Design review: a nanobody against a DUF6036 domain-containing protein

An exposed helical aspartate, flanked by leucines, marks this site on a DUF6036 domain-containing protein from Bacillota. Every structure and binding effect described here is computed, and nothing has been measured.

Target sequence: MLEYESTIISPKYKERAIKLNKFRYLNVYLLSPEDIIVSKIIRLEQKDIEDIDELIEIADKELINQIIDEVLLRDDLYESKKNQFIKRLPQFKERYYV

Starting nanobody: QVQLQESGGGLVQAGGSLRLSCAASGNIGIIILMGWYRQAPGKERELVASITERGRTKYADSVKGRFTISRDNAKNTVYLQMNSLKPEDTAVYYCAAYILFLDPSRGSVSGTNLYWGQGTQVTVSS

Numbering is sequential along each chain and follows no antibody scheme. The aspartate is target Asp69, and the nanobody's CDR2 gathers around it: Thr52 makes a hydrogen bond, Arg56 forms a salt bridge, and Arg54 lies against it while pairing with target Glu62. Nearby, binder Lys58 pairs with target Asp75, and Ile32 of CDR1 spans target Leu72 and Ile86. CDR3 covers the target's helical stretch from Glu79 to Pro90. Each step mutates the incumbent, the best nanobody so far.

1. Threonine 112 to arginine, in CDR3, is predicted to be strongly deleterious. The threonine rests against target Lys87, whereas the mutant cannot be placed reliably on the target. A long, positive side chain may be both crowded and repelled beside that lysine. The starting design stays.

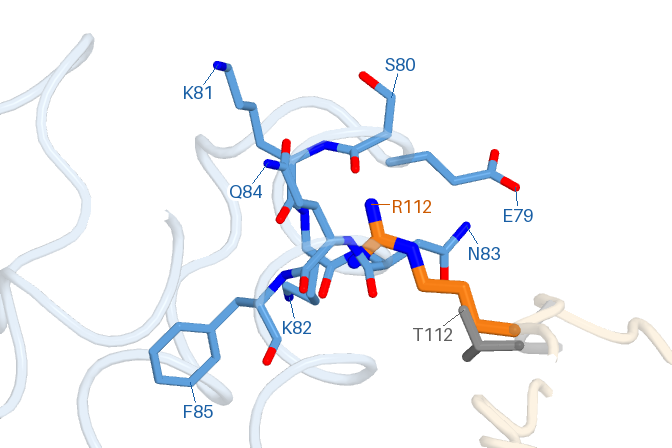
Threonine 112 to arginine, overlaid on the earlier pose, with the old side chain gray, the new one orange and target residues Glu79 to Phe85 blue. Each close-up shows one of several predicted models, with close polar atoms joined by dashes; some don't hold up in repeat predictions, and the text doesn't count them.

2. Serine 50 to threonine in CDR2, with threonine 112 to serine, comes out far behind in the prediction. Ser50 only grazes target Leu73, while Thr112 leans on target Lys87. One position gains a methyl group and the other loses one, but without a dependable model of the complex, neither can be singled out.

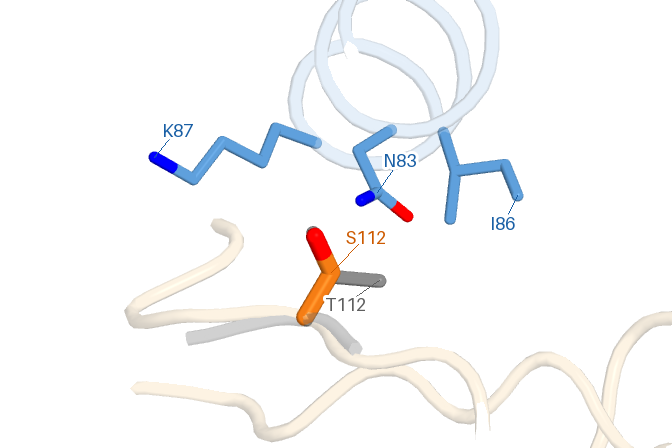
Threonine 112 to serine, overlaid on the earlier pose beside target Asn83, Ile86 and Lys87.

3. With threonine 112 to methionine, the nanobody is predicted to bind much more weakly. No clear arrangement emerges to replace the threonine's contact with target Lys87. Methionine is uncharged yet fares like arginine, which suggests that length or the loss of branching matters here, beyond any effect of charge.

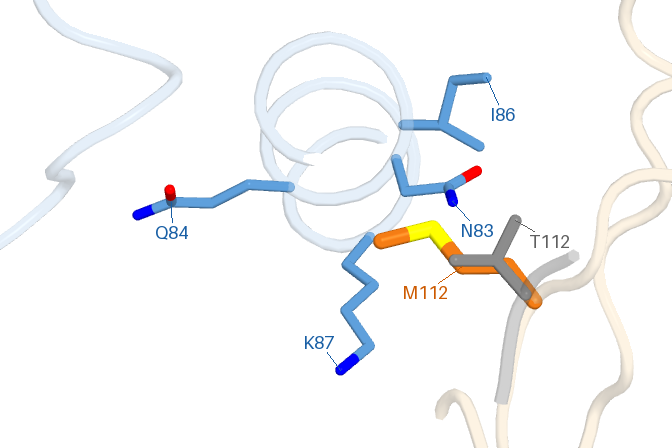
Threonine 112 to methionine, overlaid on the earlier pose near target Asn83, Gln84, Ile86 and Lys87.

4. The predicted effect of serine 50 to asparagine with tyrosine 98 to arginine is strongly negative. Ser50 sits at the margin of target Leu73, while Tyr98 in CDR3 lies across target Lys82, Asn83 and Ile86. The mutant's placement is uncertain. Trading an aromatic ring for a positive charge beside a lysine is a plausible cost, though the asparagine may contribute.

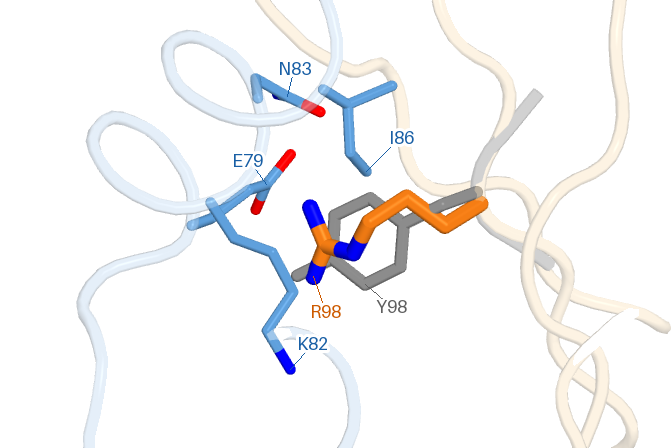
Tyrosine 98 to arginine, overlaid on the earlier pose with target Glu79, Lys82, Asn83 and Ile86.

5. Leucine 33 to phenylalanine in CDR1 and lysine 58 to leucine in CDR2 are together predicted to be very harmful. Leu33 skims target Leu72, Leu73 and Lys82, and Lys58 runs along target Leu73 to reach Asp75. No trustworthy complex results. Leucine cannot keep the salt bridge and the larger ring may not fit, but these effects are not separated.

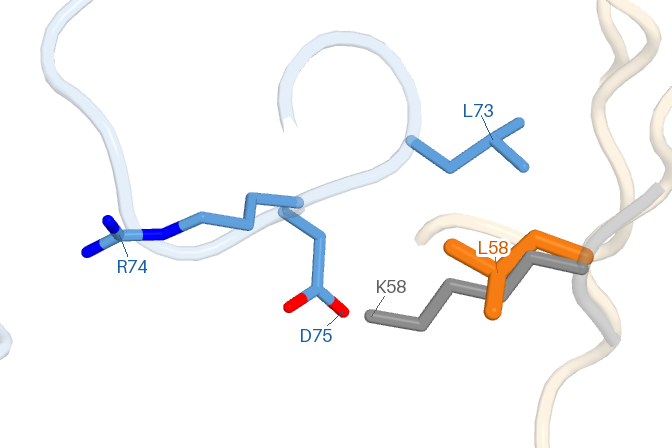
Lysine 58 to leucine, overlaid on the earlier pose by target Leu73, Arg74 and Asp75.

6. Threonine 52 to glutamine, in CDR2, falls far behind the incumbent in the prediction. The threonine hydrogen-bonds to target Asp69 and nestles against Leu73, while the mutant has no well-defined docking. Glutamine can also donate a hydrogen bond, but it probably reaches too far for this close approach.

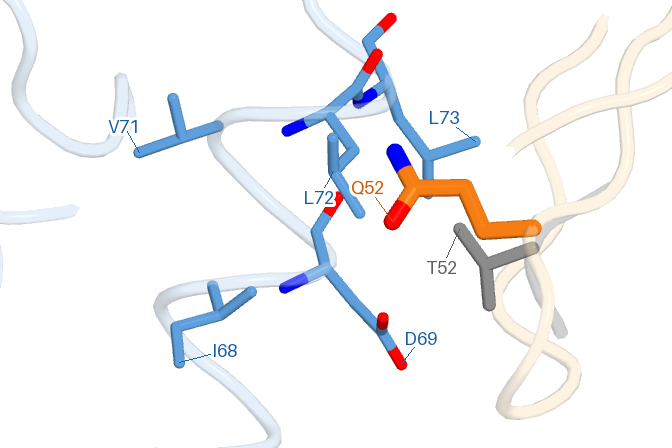
Threonine 52 to glutamine, overlaid on the earlier pose near target Asp69, Leu72 and Leu73.

7. Lysine 58 to valine with threonine 112 to aspartate is predicted to be roughly neutral. Val58 keeps the contact with target Leu73 but gives up the salt bridge to Asp75. Asp112 leaves target Lys87 and only brushes Asn83, while the backbone of binder Gly111 gains a hydrogen bond to that lysine. Binder Tyr98 and Val109 lose their contacts with target Asn83 and Pro90, respectively. Gains and losses may cancel, and neither mutation is kept.

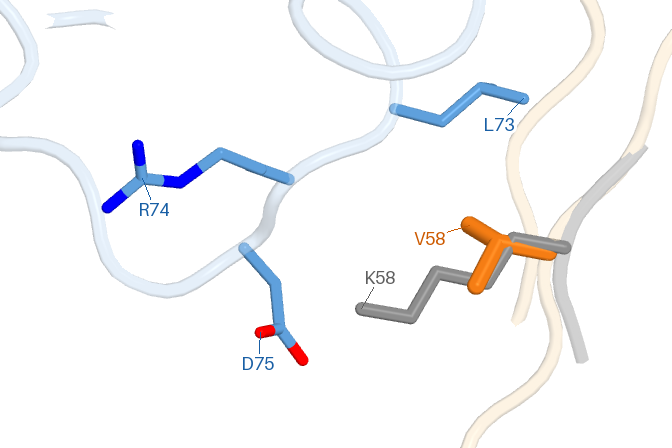
Lysine 58 to valine, with target Leu73, Arg74 and Asp75.

8. Combining tyrosine 98 to arginine with leucine 100 to isoleucine has a large negative predicted effect. In the incumbent, both CDR3 residues cover target Ile86, with Tyr98 extending to target Lys82 and Asn83, and Leu100 to target Pro90. The new contacts cannot be assigned. Suspicion falls on the arginine shared with step 4, although neither step isolates it.

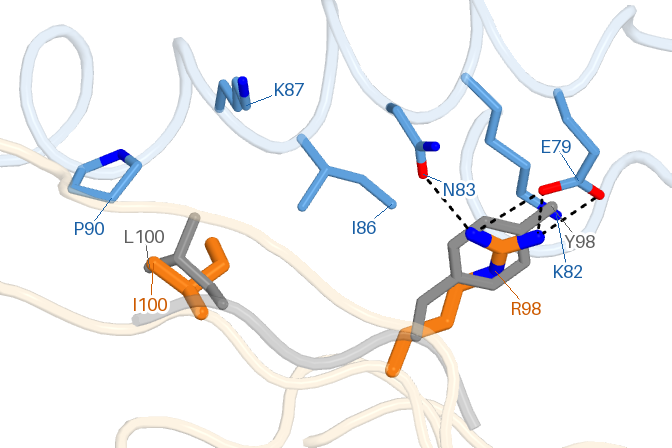
Tyrosine 98 to arginine and leucine 100 to isoleucine, with target Lys82, Asn83, Ile86 and Pro90.

9. A variant with leucine 33 to glutamine and, in CDR2, threonine 57 to isoleucine is predicted to bind far more weakly. Both original residues lightly touch target Leu73, and Leu33 also borders target Leu72 and Lys82. The variant yields no reliable complex, and such faint contacts do not explain so large a loss.

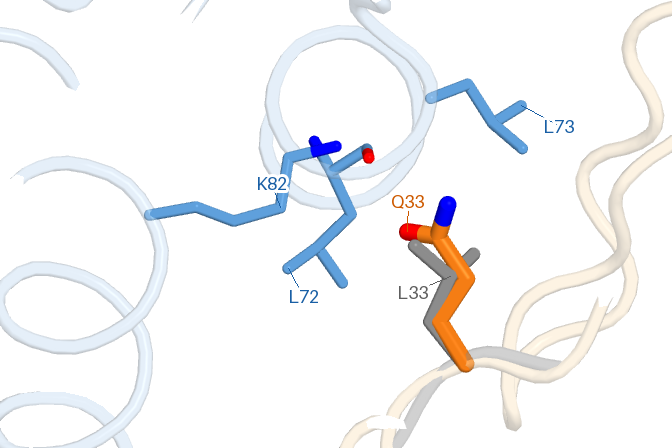
Leucine 33 to glutamine, overlaid on the earlier pose beside target Leu72, Leu73 and Lys82.

10. Valine 109 to proline, in CDR3, is predicted to be beneficial. Proline sits against target Lys87 and Pro90 just as valine does, and binder Thr112 loses its contact with Lys87. Since no contact is added, the gain may come from proline restricting the loop to a suitable shape. This variant becomes the incumbent.

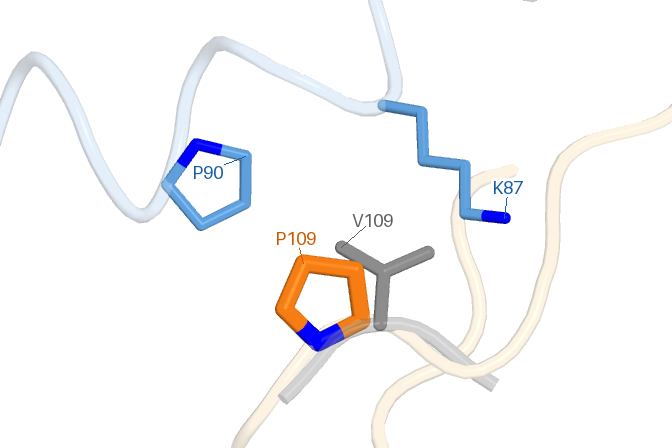
Valine 109 to proline, with target Lys87 and Pro90.

11. Arginine 56 to tyrosine with leucine 100 to phenylalanine is predicted to be highly deleterious. Arg56 lies along target Gln66 and forms a salt bridge with Asp69, and Leu100 meets target Ile86 and Pro90. The mutant finds no convincing fit. Lost charge pairing or the bulk of either ring could be responsible, and both mutations are dropped.

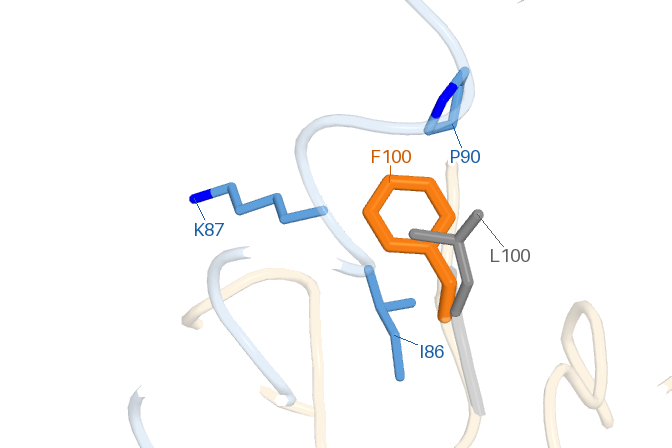
Leucine 100 to phenylalanine, overlaid on the earlier pose with target Ile86, Lys87 and Pro90.

12. For tyrosine 98 to methionine, the predicted effect is large and negative. The ring's contacts with target Lys82, Asn83 and Ile86 give way to an uncertain complex. A flexible hydrophobic chain appears to be a poor substitute for a broad, flat ring, a reading that also fits both arginine variants.

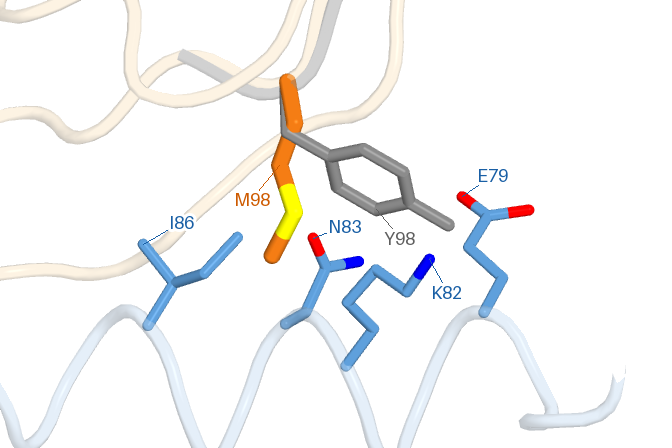
Tyrosine 98 to methionine, overlaid on the earlier pose near target Glu79, Lys82, Asn83 and Ile86.

13. Asparagine 113 to aspartate, in CDR3, is predicted to be harmless but no real help. The asparagine has only glancing contact with target Glu79 and Asn83, and the aspartate brings a like charge close to Glu79. Water may screen the repulsion at this peripheral position. The incumbent stands.

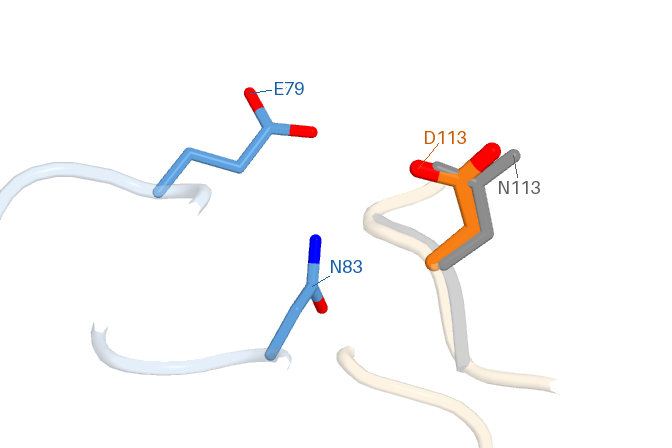
Asparagine 113 to aspartate, with target Glu79 and Asn83.

14. With isoleucine 32 to valine, in CDR1, binding is predicted to be much weaker. Isoleucine spans target Leu72 and Ile86, whereas valine reaches only Leu72. Other contacts go too: framework Leu47 with target Asp75, binder Tyr98 with target Asn83, and binder Pro109 with target Pro90. One extra carbon seems to help seat the whole nanobody, and the isoleucine stays.

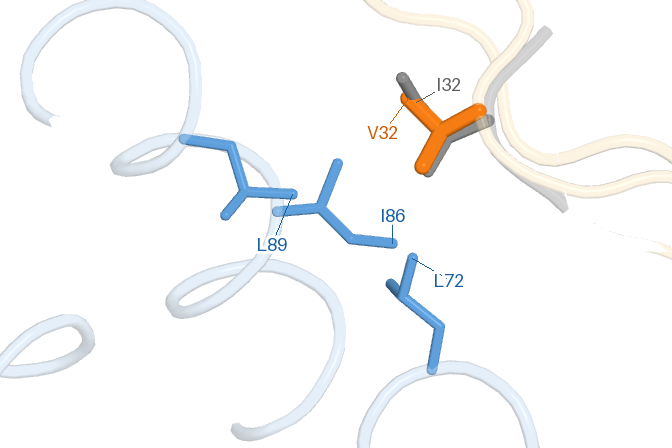
Isoleucine 32 to valine, with target Leu72, Ile86 and Leu89.

15. Arginine 56 to asparagine with threonine 112 to valine comes out ahead in the prediction. Asn56 replaces the salt bridge to target Asp69 with hydrogen bonds to Asp69 and Gln66. Thr112 by now rests on target Asn83, and Val112 extends that contact to target Ile86 and Lys87. Valine keeps threonine's branched shape with a methyl in place of the hydroxyl, which plausibly suits this partly nonpolar surface. The credit cannot be divided, and both mutations are carried forward.

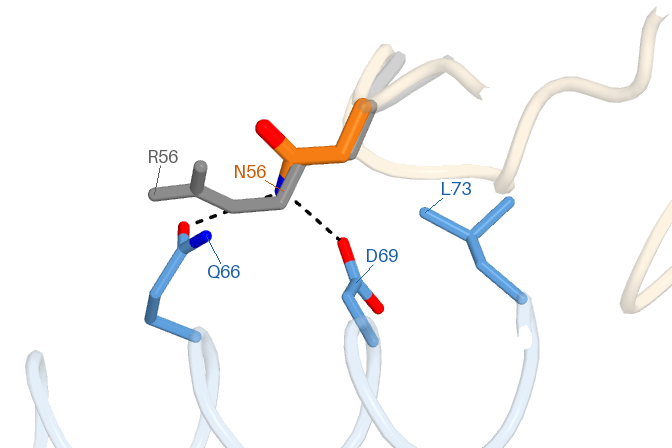
Arginine 56 to asparagine, with target Gln66, Asp69 and Leu73.

16. After serine 110 to isoleucine, in CDR3, the nanobody is predicted to bind more tightly. The serine has no lasting contact with the target, and the isoleucine only grazes target Lys87. That explains little, though a branched residue next to Pro109 might steady the loop. The mutation joins the incumbent.

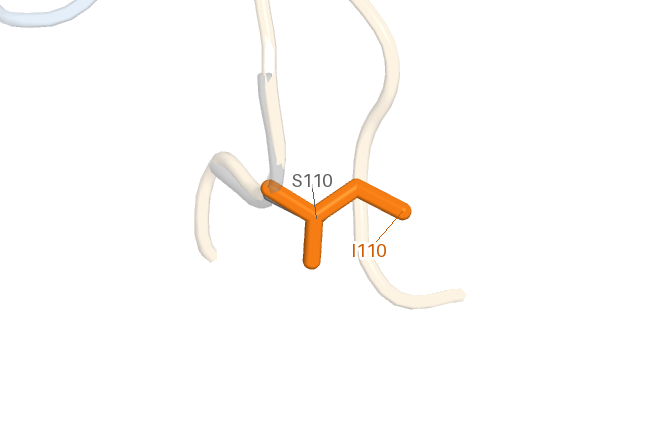
Serine 110 to isoleucine, with no target residue near enough to be drawn.

17. Serine 108 to threonine, in CDR3, leaves predicted binding about the same. Neither side chain engages the target consistently. Binder Asn56 regains the hydrogen bond to target Gln66 seen in step 15, which suggests that this bond comes and goes. The serine is retained.

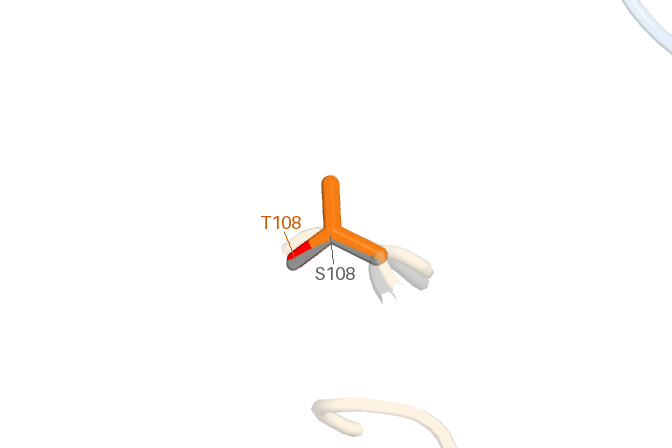
Serine 108 to threonine, with no target residue close enough to show.

18. Glutamate 53 to aspartate with asparagine 56 to serine, both in CDR2, is predicted to be about neutral. Glu53 makes no persistent contact, while Asp53 puts its negative charge near target Asp69. Ser56 keeps the asparagine's hydrogen bond and close contact with Asp69, so a small polar donor may suffice. Neither mutation is adopted.

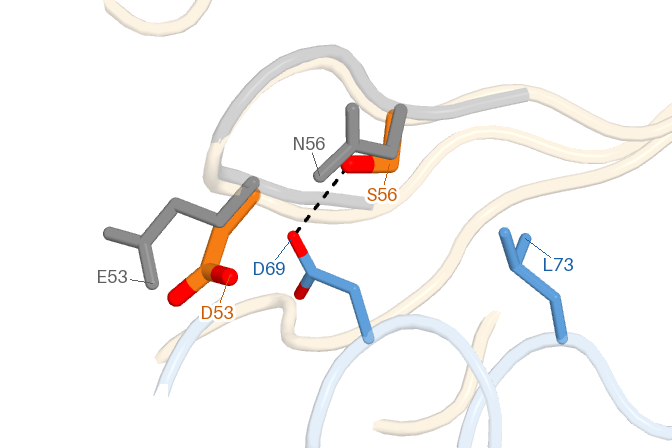
Glutamate 53 to aspartate and asparagine 56 to serine, with target Asp69 and Leu73.

The best design overall is the incumbent from step 16: QVQLQESGGGLVQAGGSLRLSCAASGNIGIIILMGWYRQAPGKERELVASITERGNTKYADSVKGRFTISRDNAKNTVYLQMNSLKPEDTAVYYCAAYILFLDPSRGSPIGVNLYWGQGTQVTVSS

It carries arginine 56 to asparagine, valine 109 to proline, serine 110 to isoleucine and threonine 112 to valine. It comes out far ahead of the starting nanobody in the prediction, and its interface is modelled with confidence.

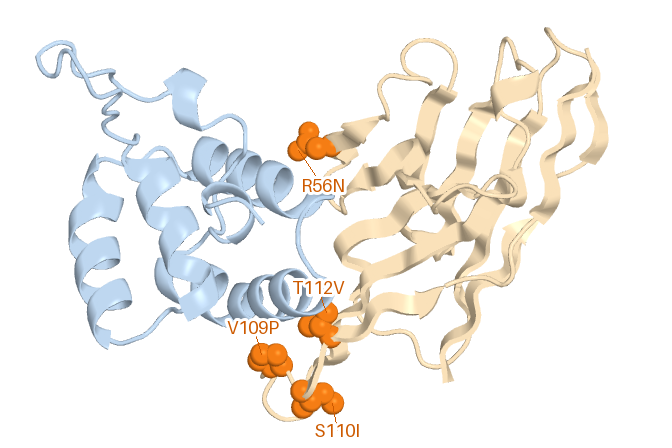
The final complex, with the target pale blue, the nanobody pale orange and the side chains that differ from the start as orange spheres.

The predictions favor a binder that meets target Asp69 with hydrogen-bond donors and closely covers the nonpolar surface of target Leu72, Leu73, Ile86 and Pro90. On the binder, the clearest preferences are isoleucine at 32 for its reach, compact threonine at 52 and the tyrosine ring at 98. A short polar residue serves at 56. Binder Arg54, which finally pairs with both target Glu62 and Asp69, is untested, as are binder Leu47 and Leu114, against target Asp75 and Glu79. Binder Leu100, on target Pro90, and binder Lys58 change only in double mutants, one of which loses the Lys58 salt bridge at no net predicted cost.

Around target Lys87, the predictions favor rigid or branched nonpolar residues in CDR3: proline at 109, isoleucine at 110 and, alongside Asn56, valine at 112. They argue against long side chains at 52 or 112, a shorter one at 32 and loss of the ring at 98. Replacing binder Leu33 or Leu100 also looks risky, though that evidence comes only from paired mutations.